Mutating a helical minibinder against a DNA repair methyltransferase

The surface covered by this binder combines a strand and an adjoining loop, rich in aromatic residues and proline, with neighbouring helices that offer leucines and polar side chains. It belongs to the target, methylated-DNA--[protein]-cysteine S-methyltransferase from Coriobacteriia. The binder has 63 residues and meets it with two helices joined by a loop.

Target sequence: MPAKPNYYIYFTPFGPISIGARGRFITAVELGKAQLEGTFAPSEATNRCATQILQYLGEKRKGFDMPLAPAGTAFQKKVWAAVEKIPYGQTRTASQVAAAAGAPDSARSVGTALRACPIAVLVPAHRVVRANGYTRGEDKRARLGAACLALEQRVVRQAKL

Starting binder sequence: NNEELEKELDKFLEKRIELMKDAFKPIVSHGGFSEEEKKEPEKELKEGVKELKAQVKSLLKNQ

Modelled complex:
């Protein structure tokens, strides 16, 4: 029996975020106030997701325990699954992600797949870096990604004392 | 007028505000942010708390 989709708007120090779900599965995390698929109402899944994102940003959580169901092509889903496996505080290049996704010659397509990802933060695209160490541009989404990467690297550095 | 629902929503509100404040701390304590750059997250925190309170009030009205 398919669950009906819902979405709701939550607030963070990076501004509002919109979280979509279908049953217990998270389908979208989008920066800003977006109109997503389904009923505009909170659910246990969207509330839990917002809580865990805030805990992550506050350095109280390193991972997320919610199942994800992003819509996308088969290739995109392979890329996103490979990115999900990058450990907290580590980084990979697009070429490394392409190889992990089973398409080692497709590094350029990885970048396109990451930009298309409907689930920010939980799919940790911020851990995918260019060879020069930059993640991406200067808009609000890029600033969130850079902040998340810096946060993770700081936490890991402090644990190495 | 459900007193139990109001109490639960008040507790939810308090917990969410605390989480938002905790998420704000690393932004302001990490290097690389000027005082001007910290103003936007501070504004978003204040506006977010205000909007969260409005969301809770709306949920109570829909009972």
């Amino acid at each position: 029996m398919p669950a009906k989709p819902n979405y709701y708007i939550y607030f963070t120090p990076f501004g509002p975020i919109s979280i979509g779900a279908r049953g217990r599965f998270i389908t979208a995390v989008e920066l800003g106030k977006a109109q997503l698929e389904g009923t505009f109402a909170p659910s246990e899944a969207t509330n839990r997701c917002a809580t865990q994102i805030l805990q992550y940003l506050g350095e109280k959580r390193k991972g997320f325990d919610m199942p994800l169901a992003p819509a996308g092509t088969a290739f995109q889903k392979k890329v996103w699954a490979a990115v999900e496996k990058i450990p907290y505080g580590q980084t990979r290049t697009a070429s490394q992600v392409a190889a992990a996704a089973g398409a080692p010659d497709s590094a350029r397509s990885v970048g396109t797949a990451l930009r298309a990802c409907p689930i920010a933060v939980l799919v940790p695209a911020h851990r995918v870096v260019r060879a020069n160490g930059y993640t991406r541009g200067e808009d609000k989404r890029a600033r969130l990604g850079a902040a998340c990467l810096a946060l993770e690297q700081r936490v890991v550095r402090q644990a190495k004392l | 007028n459900n007193e139990e629902l109001e109490k639960e929503l008040d507790k939810f509100l308090e917990k969410r505000i605390e989480l938002m404040k905790d998420a704000f701390k690393p932004i302001v304590s990490h290097g690389g942010f000027s005082e001007e750059e910290k103003k936007e997250p501070e504004k978003e925190l204040k506006e977010g708390v205000k909007e969260l309170k409005a969301q809770v009030k709306s949920l109570l009205k829909n009972q």

All structures and binding outcomes here are computed, and none has been checked by experiment. Each mutant is built on and compared with the current lead, the best design so far, which at first is the starting binder. Mutations are always in the binder.

1. What happens with proline in place of Arg16 and tyrosine in place of Leu52? Prediction: The pair is predicted to diminish binding sharply. Arg16, on helix 1, hydrogen-bonds to target Thr51 and the backbone of target Asn47, while Leu52, on helix 2, only grazes target Phe11. The mutant cannot be placed reliably on the target. Proline lacks arginine's hydrogen-bond donors and may distort the helix, although the bulkier tyrosine could also be responsible. The starting binder remains the current lead.

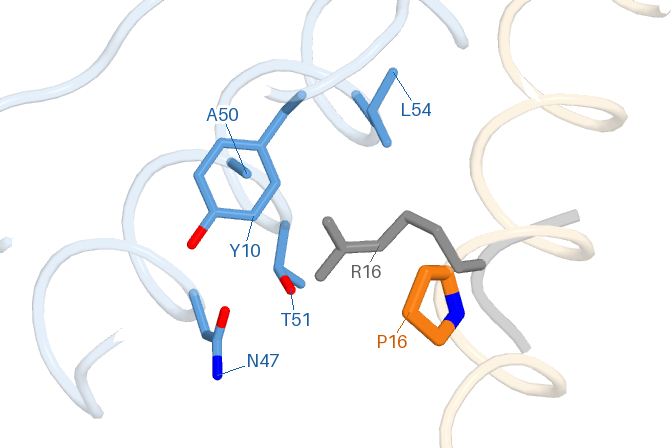
Proline in place of Arg16 near target Asn47, Thr51 and Leu54, with the old side chain gray, the new one orange and target residues blue. The close-ups each come from a single predicted structure, whose polar contacts are dashed; some don't hold up in repeat predictions, and the text doesn't count them.

2. How does the binder fare with asparagine in place of Arg16 and methionine in place of Gly48? Prediction: Modelled binding is greatly diminished. No dependable bound arrangement emerges, so only the old contacts offer clues. Asparagine may be too short to reach target Asn47 and Thr51 as arginine does. Gly48, on helix 2, lies just against target Phe11, where a long side chain may not fit. Neither mutation is kept.

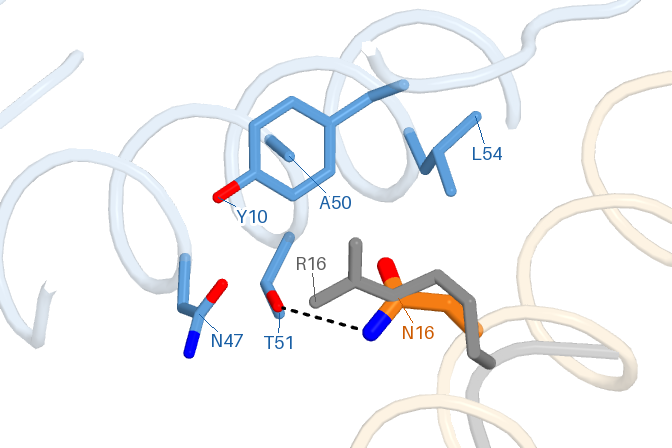
Asparagine in place of Arg16, with target Tyr10, Asn47, Thr51 and Leu54.

3. What is the effect of alanine in place of Pro26? Prediction: This mutation is predicted to boost binding. Both residues rest against target Gly58 and Glu59, and binder Ala23 loses its contact with target Leu54, so the contacts do not explain the gain. Alanine may steady helix 1, since it supplies the backbone NH that proline lacks while remaining small. This mutant becomes the current lead.

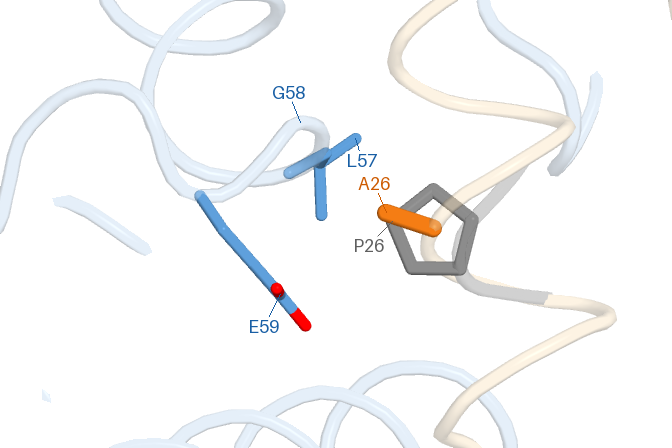
Alanine in place of Pro26, beside target Leu57, Gly58 and Glu59.

4. What follows from arginine in place of Glu44? Prediction: Binding is expected to diminish. On helix 2, either side chain lies along target Pro13, Phe14 and Gly15. With the packing partners unchanged, charge is a plausible cause: target Lys140 is nearby and would tend to repel a positive arginine. Glu44 stays.

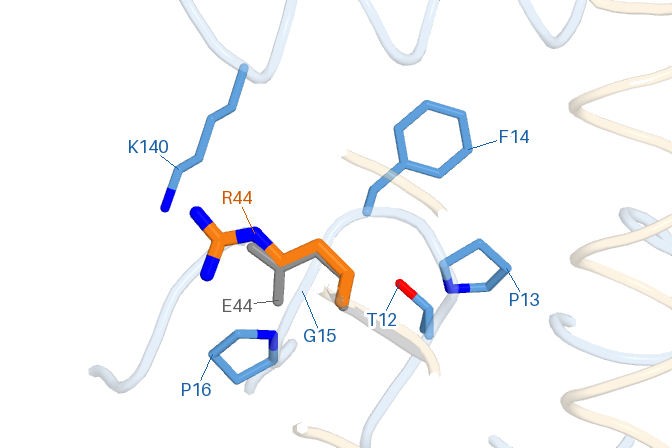
Arginine in place of Glu44, with the target segment from Thr12 to Pro16 and target Lys140.

5. What about valine in place of Ala23 together with tyrosine in place of Glu44? Prediction: Computed binding is essentially unchanged. Ala23, on helix 1, contacts target Pro13 and Leu57, and valine adds target Phe14 and Leu54. Tyrosine keeps glutamate's packing partners and extends to target Pro16, while binder Ile27 loses target Pro13. The wider contact brings no net benefit, perhaps because gains and losses cancel. The pair is not carried forward.

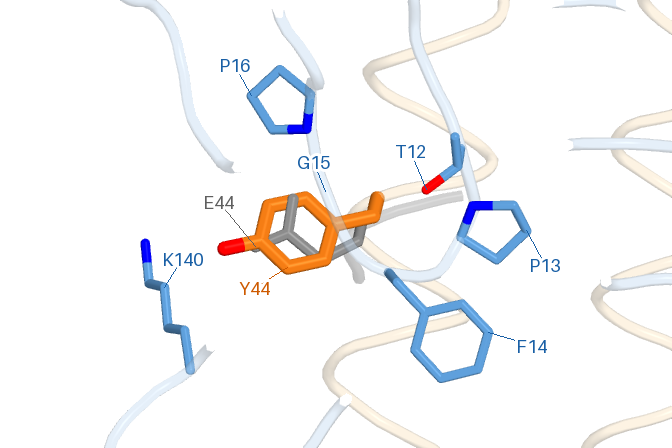
Tyrosine in place of Glu44, near target Pro13, Phe14, Gly15, Pro16 and Lys140.

6. How does asparagine in place of Gln55 affect the design? Prediction: It is predicted to diminish binding. Gln55, on helix 2, sits against target Tyr8 and Phe11 and hydrogen-bonds to the backbone of target Ile9. Asparagine loses that bond and only brushes the rings. It carries the same amide on a chain one carbon shorter, which suggests that reaching this strand takes glutamine's length. Gln55 is retained.

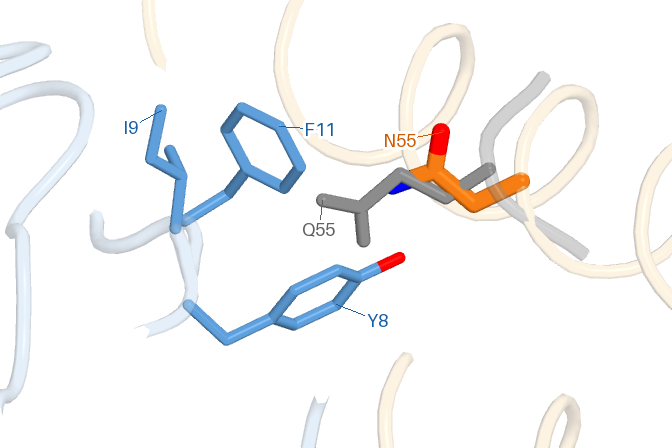
Asparagine in place of Gln55, beside target Tyr8, Ile9 and Phe11.

7. What results from histidine in place of Ala23 and aspartate in place of Gly48? Prediction: Together they diminish predicted binding severely. The mutant has no trustworthy position on the target. A histidine ring may be too large for alanine's space by target Pro13 and Leu57, and aspartate would put a charge where glycine skims target Phe11. Either could account for the result, and both are dropped.

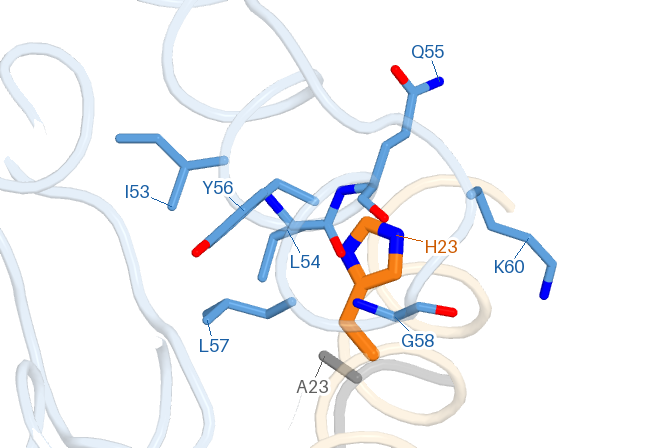
Histidine in place of Ala23, overlaid on the earlier design's pose, near target Leu54, Leu57 and Gly58.

8. What does serine in place of Ala23 do? Prediction: The mutant shows diminished binding in the model. Serine keeps alanine's contacts with target Pro13 and Leu57 and also meets target Leu54, so lost packing is no explanation. Its hydroxyl probably pays a price for leaving water to sit among nonpolar side chains, and serine also favors helices less than alanine does. The current lead keeps Ala23.

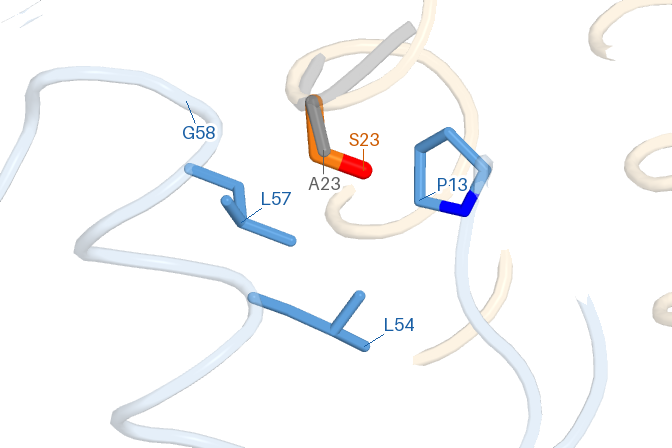
Serine in place of Ala23, among target Pro13, Leu54, Leu57 and Gly58.

9. How does a mutant with glutamine in place of His30 and alanine in place of Gln55 compare? Prediction: These mutations are expected to diminish binding greatly. His30, at the end of helix 1, packs against and hydrogen-bonds to target Glu59 and Arg154. Glutamine instead bonds to the backbone of target Ala147 and leans on target Ala150 and Leu151. Ala55 gives up the hold on the target strand, leaving a faint touch on its Tyr8. The new contacts apparently cannot make up for losses at opposite ends of the interface, and the current lead stands.

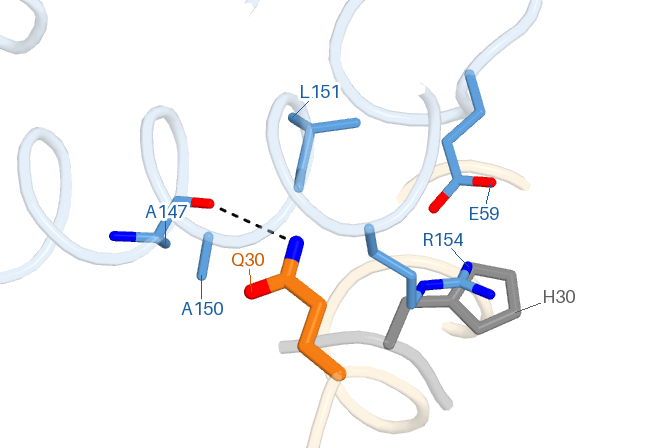
Glutamine in place of His30, with target Glu59, Ala147, Ala150, Leu151 and Arg154.

10. What comes of valine in place of Gln55? Prediction: This single mutation is predicted to diminish binding steeply. The hydrogen bond to target Ile9 and the packing against target Phe11 disappear, and valine scarcely reaches target Tyr8. Like asparagine, it seems too short. It also has no amide and branches close to the backbone, which suits helices poorly and may explain the larger loss. It is not kept.

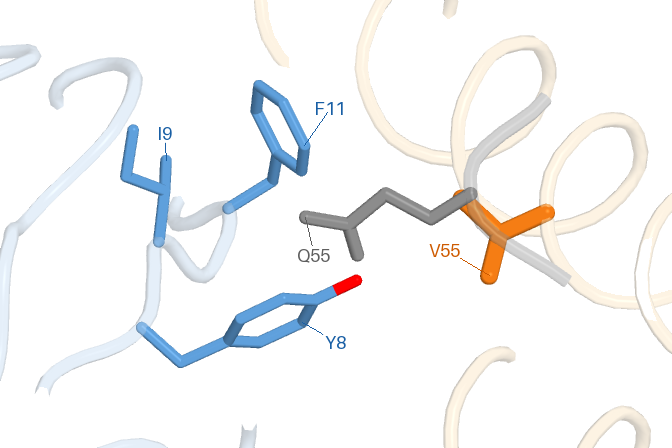
Valine in place of Gln55, near target Tyr8, Ile9 and Phe11.

11. What happens with serine in place of Met20 and glycine in place of Glu51? Prediction: Computed binding diminishes by a wide margin. Met20, on helix 1, packs against target Phe11 and Leu54, whereas serine only skims them and target Pro13. Glu51, on helix 2, contacts target Phe11 and forms a salt bridge with target Lys33, but glycine makes no lasting contact. In addition, binder Arg16 loses its bond to target Thr51, and binder Gln55 loses target Tyr8 and Ile9. Trimming these side chains seems to loosen their neighbours too, though the share of each is unknown. Both mutations are discarded.

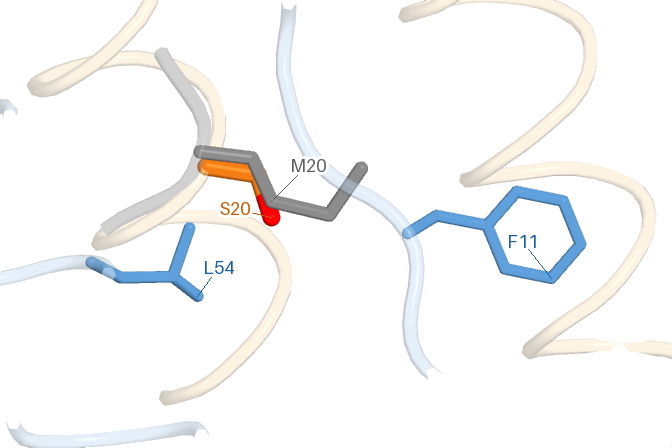
Serine in place of Met20, beside target Phe11 and Leu54.

12. What is the outcome with methionine in place of Gly48 and valine in place of Glu51? Prediction: Binding is predicted to be much diminished. The bound arrangement is too uncertain to show new contacts. Valine cannot replace glutamate's salt bridge to target Lys33, and methionine may crowd target Phe11. Each mutant so far that replaces Gly48 has fared this way, suggesting little room there, but each also carries another mutation. The current lead is unchanged.

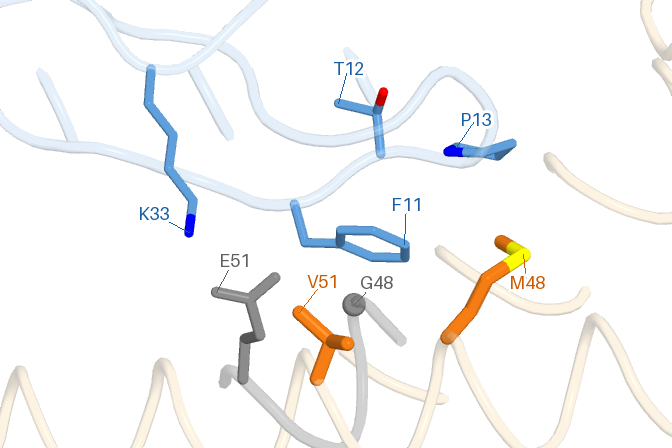
Methionine in place of Gly48 and valine in place of Glu51, with target Phe11, Thr12, Pro13 and Lys33.

13. How does the design respond to valine in place of Arg16? Prediction: Valine diminishes modelled binding. The hydrogen bonds to target Asn47 and Thr51 give way to a glancing touch on target Leu54. Elsewhere, binder Phe12 gains target Tyr10 and Asn47, and binder Leu19 gains the target's Gln55, while the binder's own Gln55 loses target Phe11. The added packing appears not to replace arginine's long polar reach, so Arg16 stays.

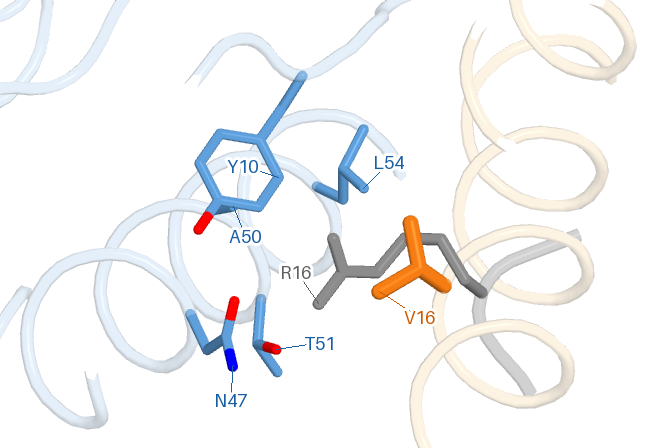
Valine in place of Arg16, near target Tyr10, Asn47, Thr51 and Leu54.

14. What do threonine in place of His30 and tyrosine in place of Gln55 bring? Prediction: The expected result is heavily diminished binding. Threonine rests on target Leu151, without histidine's bonds to target Glu59 and Arg154. Tyrosine leaves glutamine's strand partners for target Pro42. Binder Ser29 and the backbone of binder Ala26 pick up hydrogen bonds to target Arg154, but binder Met20, Glu44 and Glu51 lose target Phe11, Pro13 and Lys33, respectively. Such scattered changes suggest that the whole binder shifts. Neither mutation is retained.

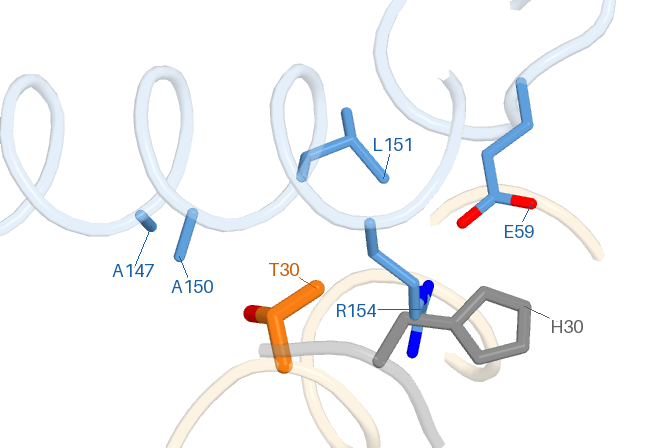
Threonine in place of His30, with target Glu59, Leu151 and Arg154.

15. What about phenylalanine in place of Gly31? Prediction: It is predicted to diminish binding drastically. Gly31, in the binder's loop, lightly touches target Ala150 and Leu151. Phenylalanine packs against target Ala147 instead, and binder Glu44 loses target Pro13. These modest changes hardly explain so large an effect. Glycine allows backbone angles that other residues resist, so the ring may strain the turn or wedge it away from the target. Gly31 remains.

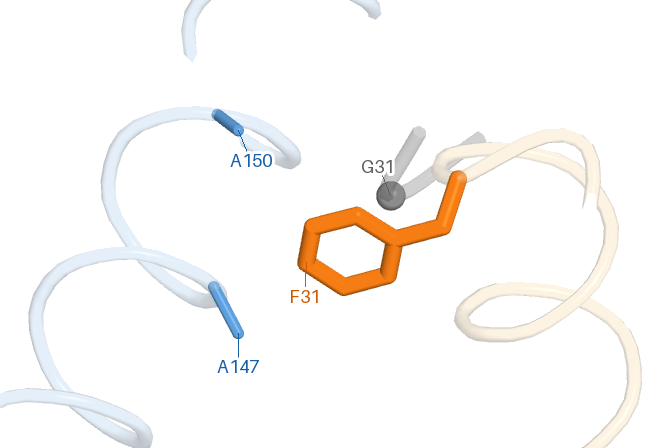
Phenylalanine in place of Gly31, beside target Ala147 and Ala150.

16. How does the binder fare with leucine in place of both Ala26 and Ile27? Prediction: Its computed binding is strongly diminished. Leu26 still meets target Gly58 and Glu59, but Leu27, next along helix 1, keeps target Phe14 while losing target Pro13. Binder His30 loses its bond to target Glu59 and binder Gln55 slips off target Phe11, although binder Leu19 gains the target's Gln55. Extra bulk at position 26 or altered branching at 27 may unseat the helix. The pair is set aside.

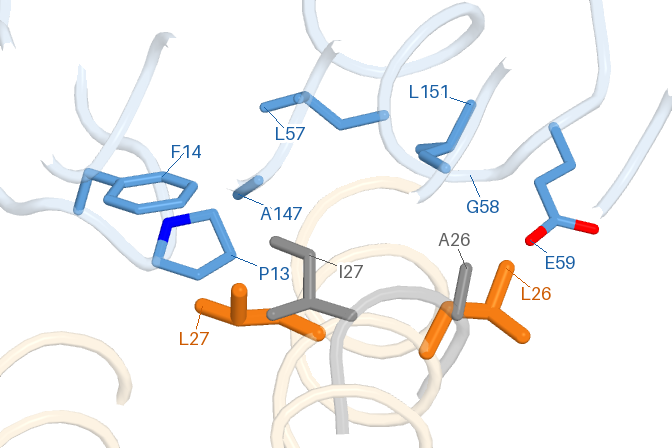
Leucine in place of both Ala26 and Ile27, with target Pro13, Phe14, Gly58 and Glu59.

17. What follows from valine in place of both Phe24 and Ile27? Prediction: The pair boosts predicted binding. Like the larger residues they replace on helix 1, Val24 contacts target Pro13, and Val27 contacts target Pro13 and Phe14. Binder Asp22 gains target Lys60, while binder Met20 loses target Phe11. Smaller nonpolar side chains may let the helix settle more comfortably over the target loop, though neither mutation can be credited alone. This mutant becomes the current lead.

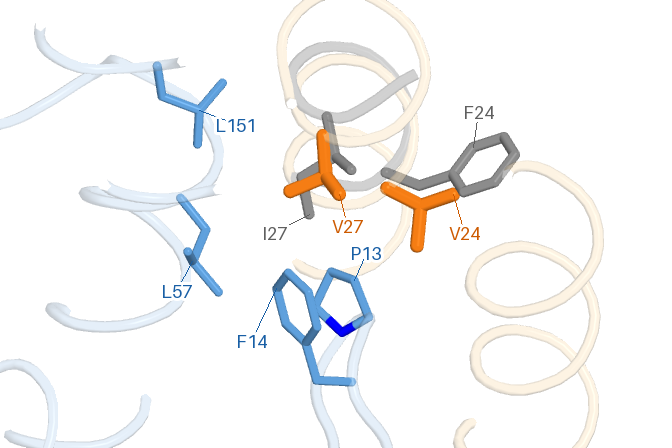
Valine in place of both Phe24 and Ile27, with target Pro13, Phe14, Leu57 and Leu151.

18. What is the effect of glutamine in place of Leu59? Prediction: Modelled binding holds about level. Near the end of helix 2, either residue only grazes target Tyr8, so polarity probably matters little at this rim position. Binder Asp22 stops packing against target Lys60 without evident cost. The mutation is not adopted.

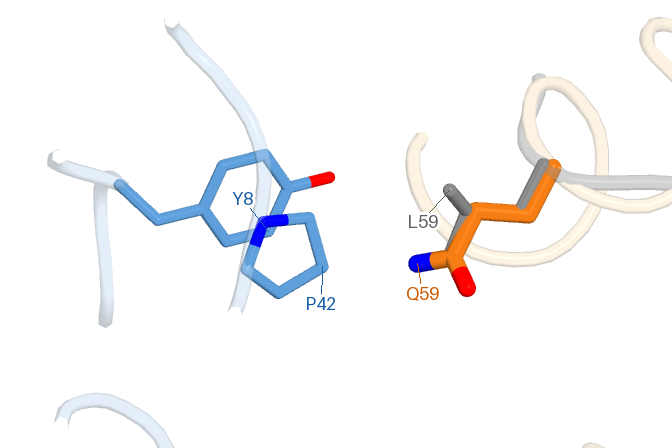
Glutamine in place of Leu59, near target Tyr8 and Pro42.

19. What does glutamate in place of Ser58 do? Prediction: It is expected to leave binding much as it is. Neither residue at this helix 2 position makes a persistent contact with the target, so the new charge presumably finds no partner. The packing of binder Asp22 against target Lys60 again lapses. The current lead keeps Ser58.

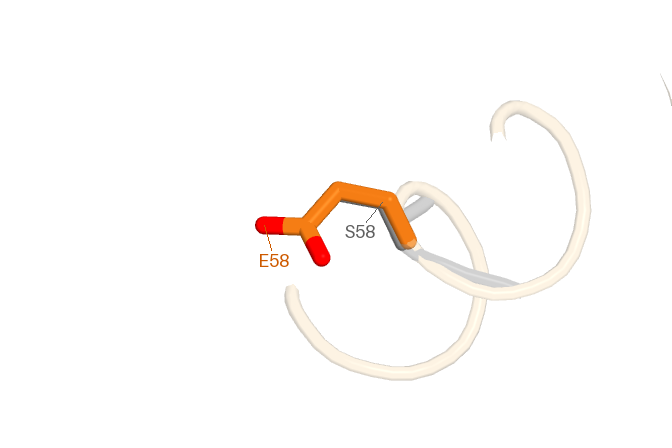
Glutamate in place of Ser58, with no target residue near enough to be drawn.

The best design overall is mutant 17, which carries alanine in place of Pro26 and valine in place of both Phe24 and Ile27. Together these mutations are predicted to boost binding greatly over the starting binder, and the interface is modelled with confidence.

Final binder sequence: NNEELEKELDKFLEKRIELMKDAVKAVVSHGGFSEEEKKEPEKELKEGVKELKAQVKSLLKNQ

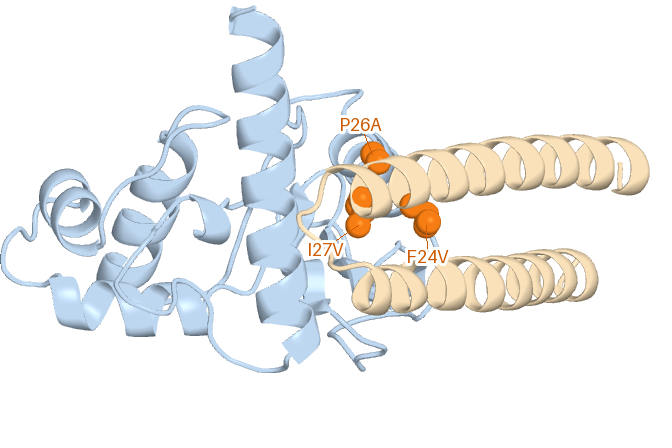
The whole final complex, with the target pale blue, the binder pale orange and the mutated side chains Val24, Ala26 and Val27 as orange spheres.

At the centre of this surface, the predictions favor compact nonpolar side chains on helix 1. Binder Ala23, Val24 and Val27 cover the patch formed by target Pro13, Phe14 and Leu57, and binder Ala26 lies against target Gly58 and Glu59. Longer nonpolar residues suit the flanks, where binder Leu19 and Met20 cover target Leu54, binder Leu52 meets target Phe11, and binder Phe33 rests on target Phe14 and Arg143.

Around that patch, they favor polar side chains of suitable reach. Single mutations support binder Arg16 for target Asn47 and Thr51, and binder Gln55 for the backbone of target Ile9. Binder His30, bonding to target Glu59 and Arg154, and binder Glu51, paired with target Lys33, also look worth keeping, though that evidence comes from double mutants. In the final model, binder Glu44 and Glu37 form salt bridges with target Lys140 and Arg143, respectively.

The predictions disfavor shorter side chains at binder positions 16 and 55, a hydroxyl at 23, proline at 26, a bulky ring at 31 and positive charge at 44. Less certainly, they argue against shrinking Met20, replacing Gly48 or putting leucine at 26 or 27. Positions 58 and 59 tolerate the polar residues tried, with no predicted gain.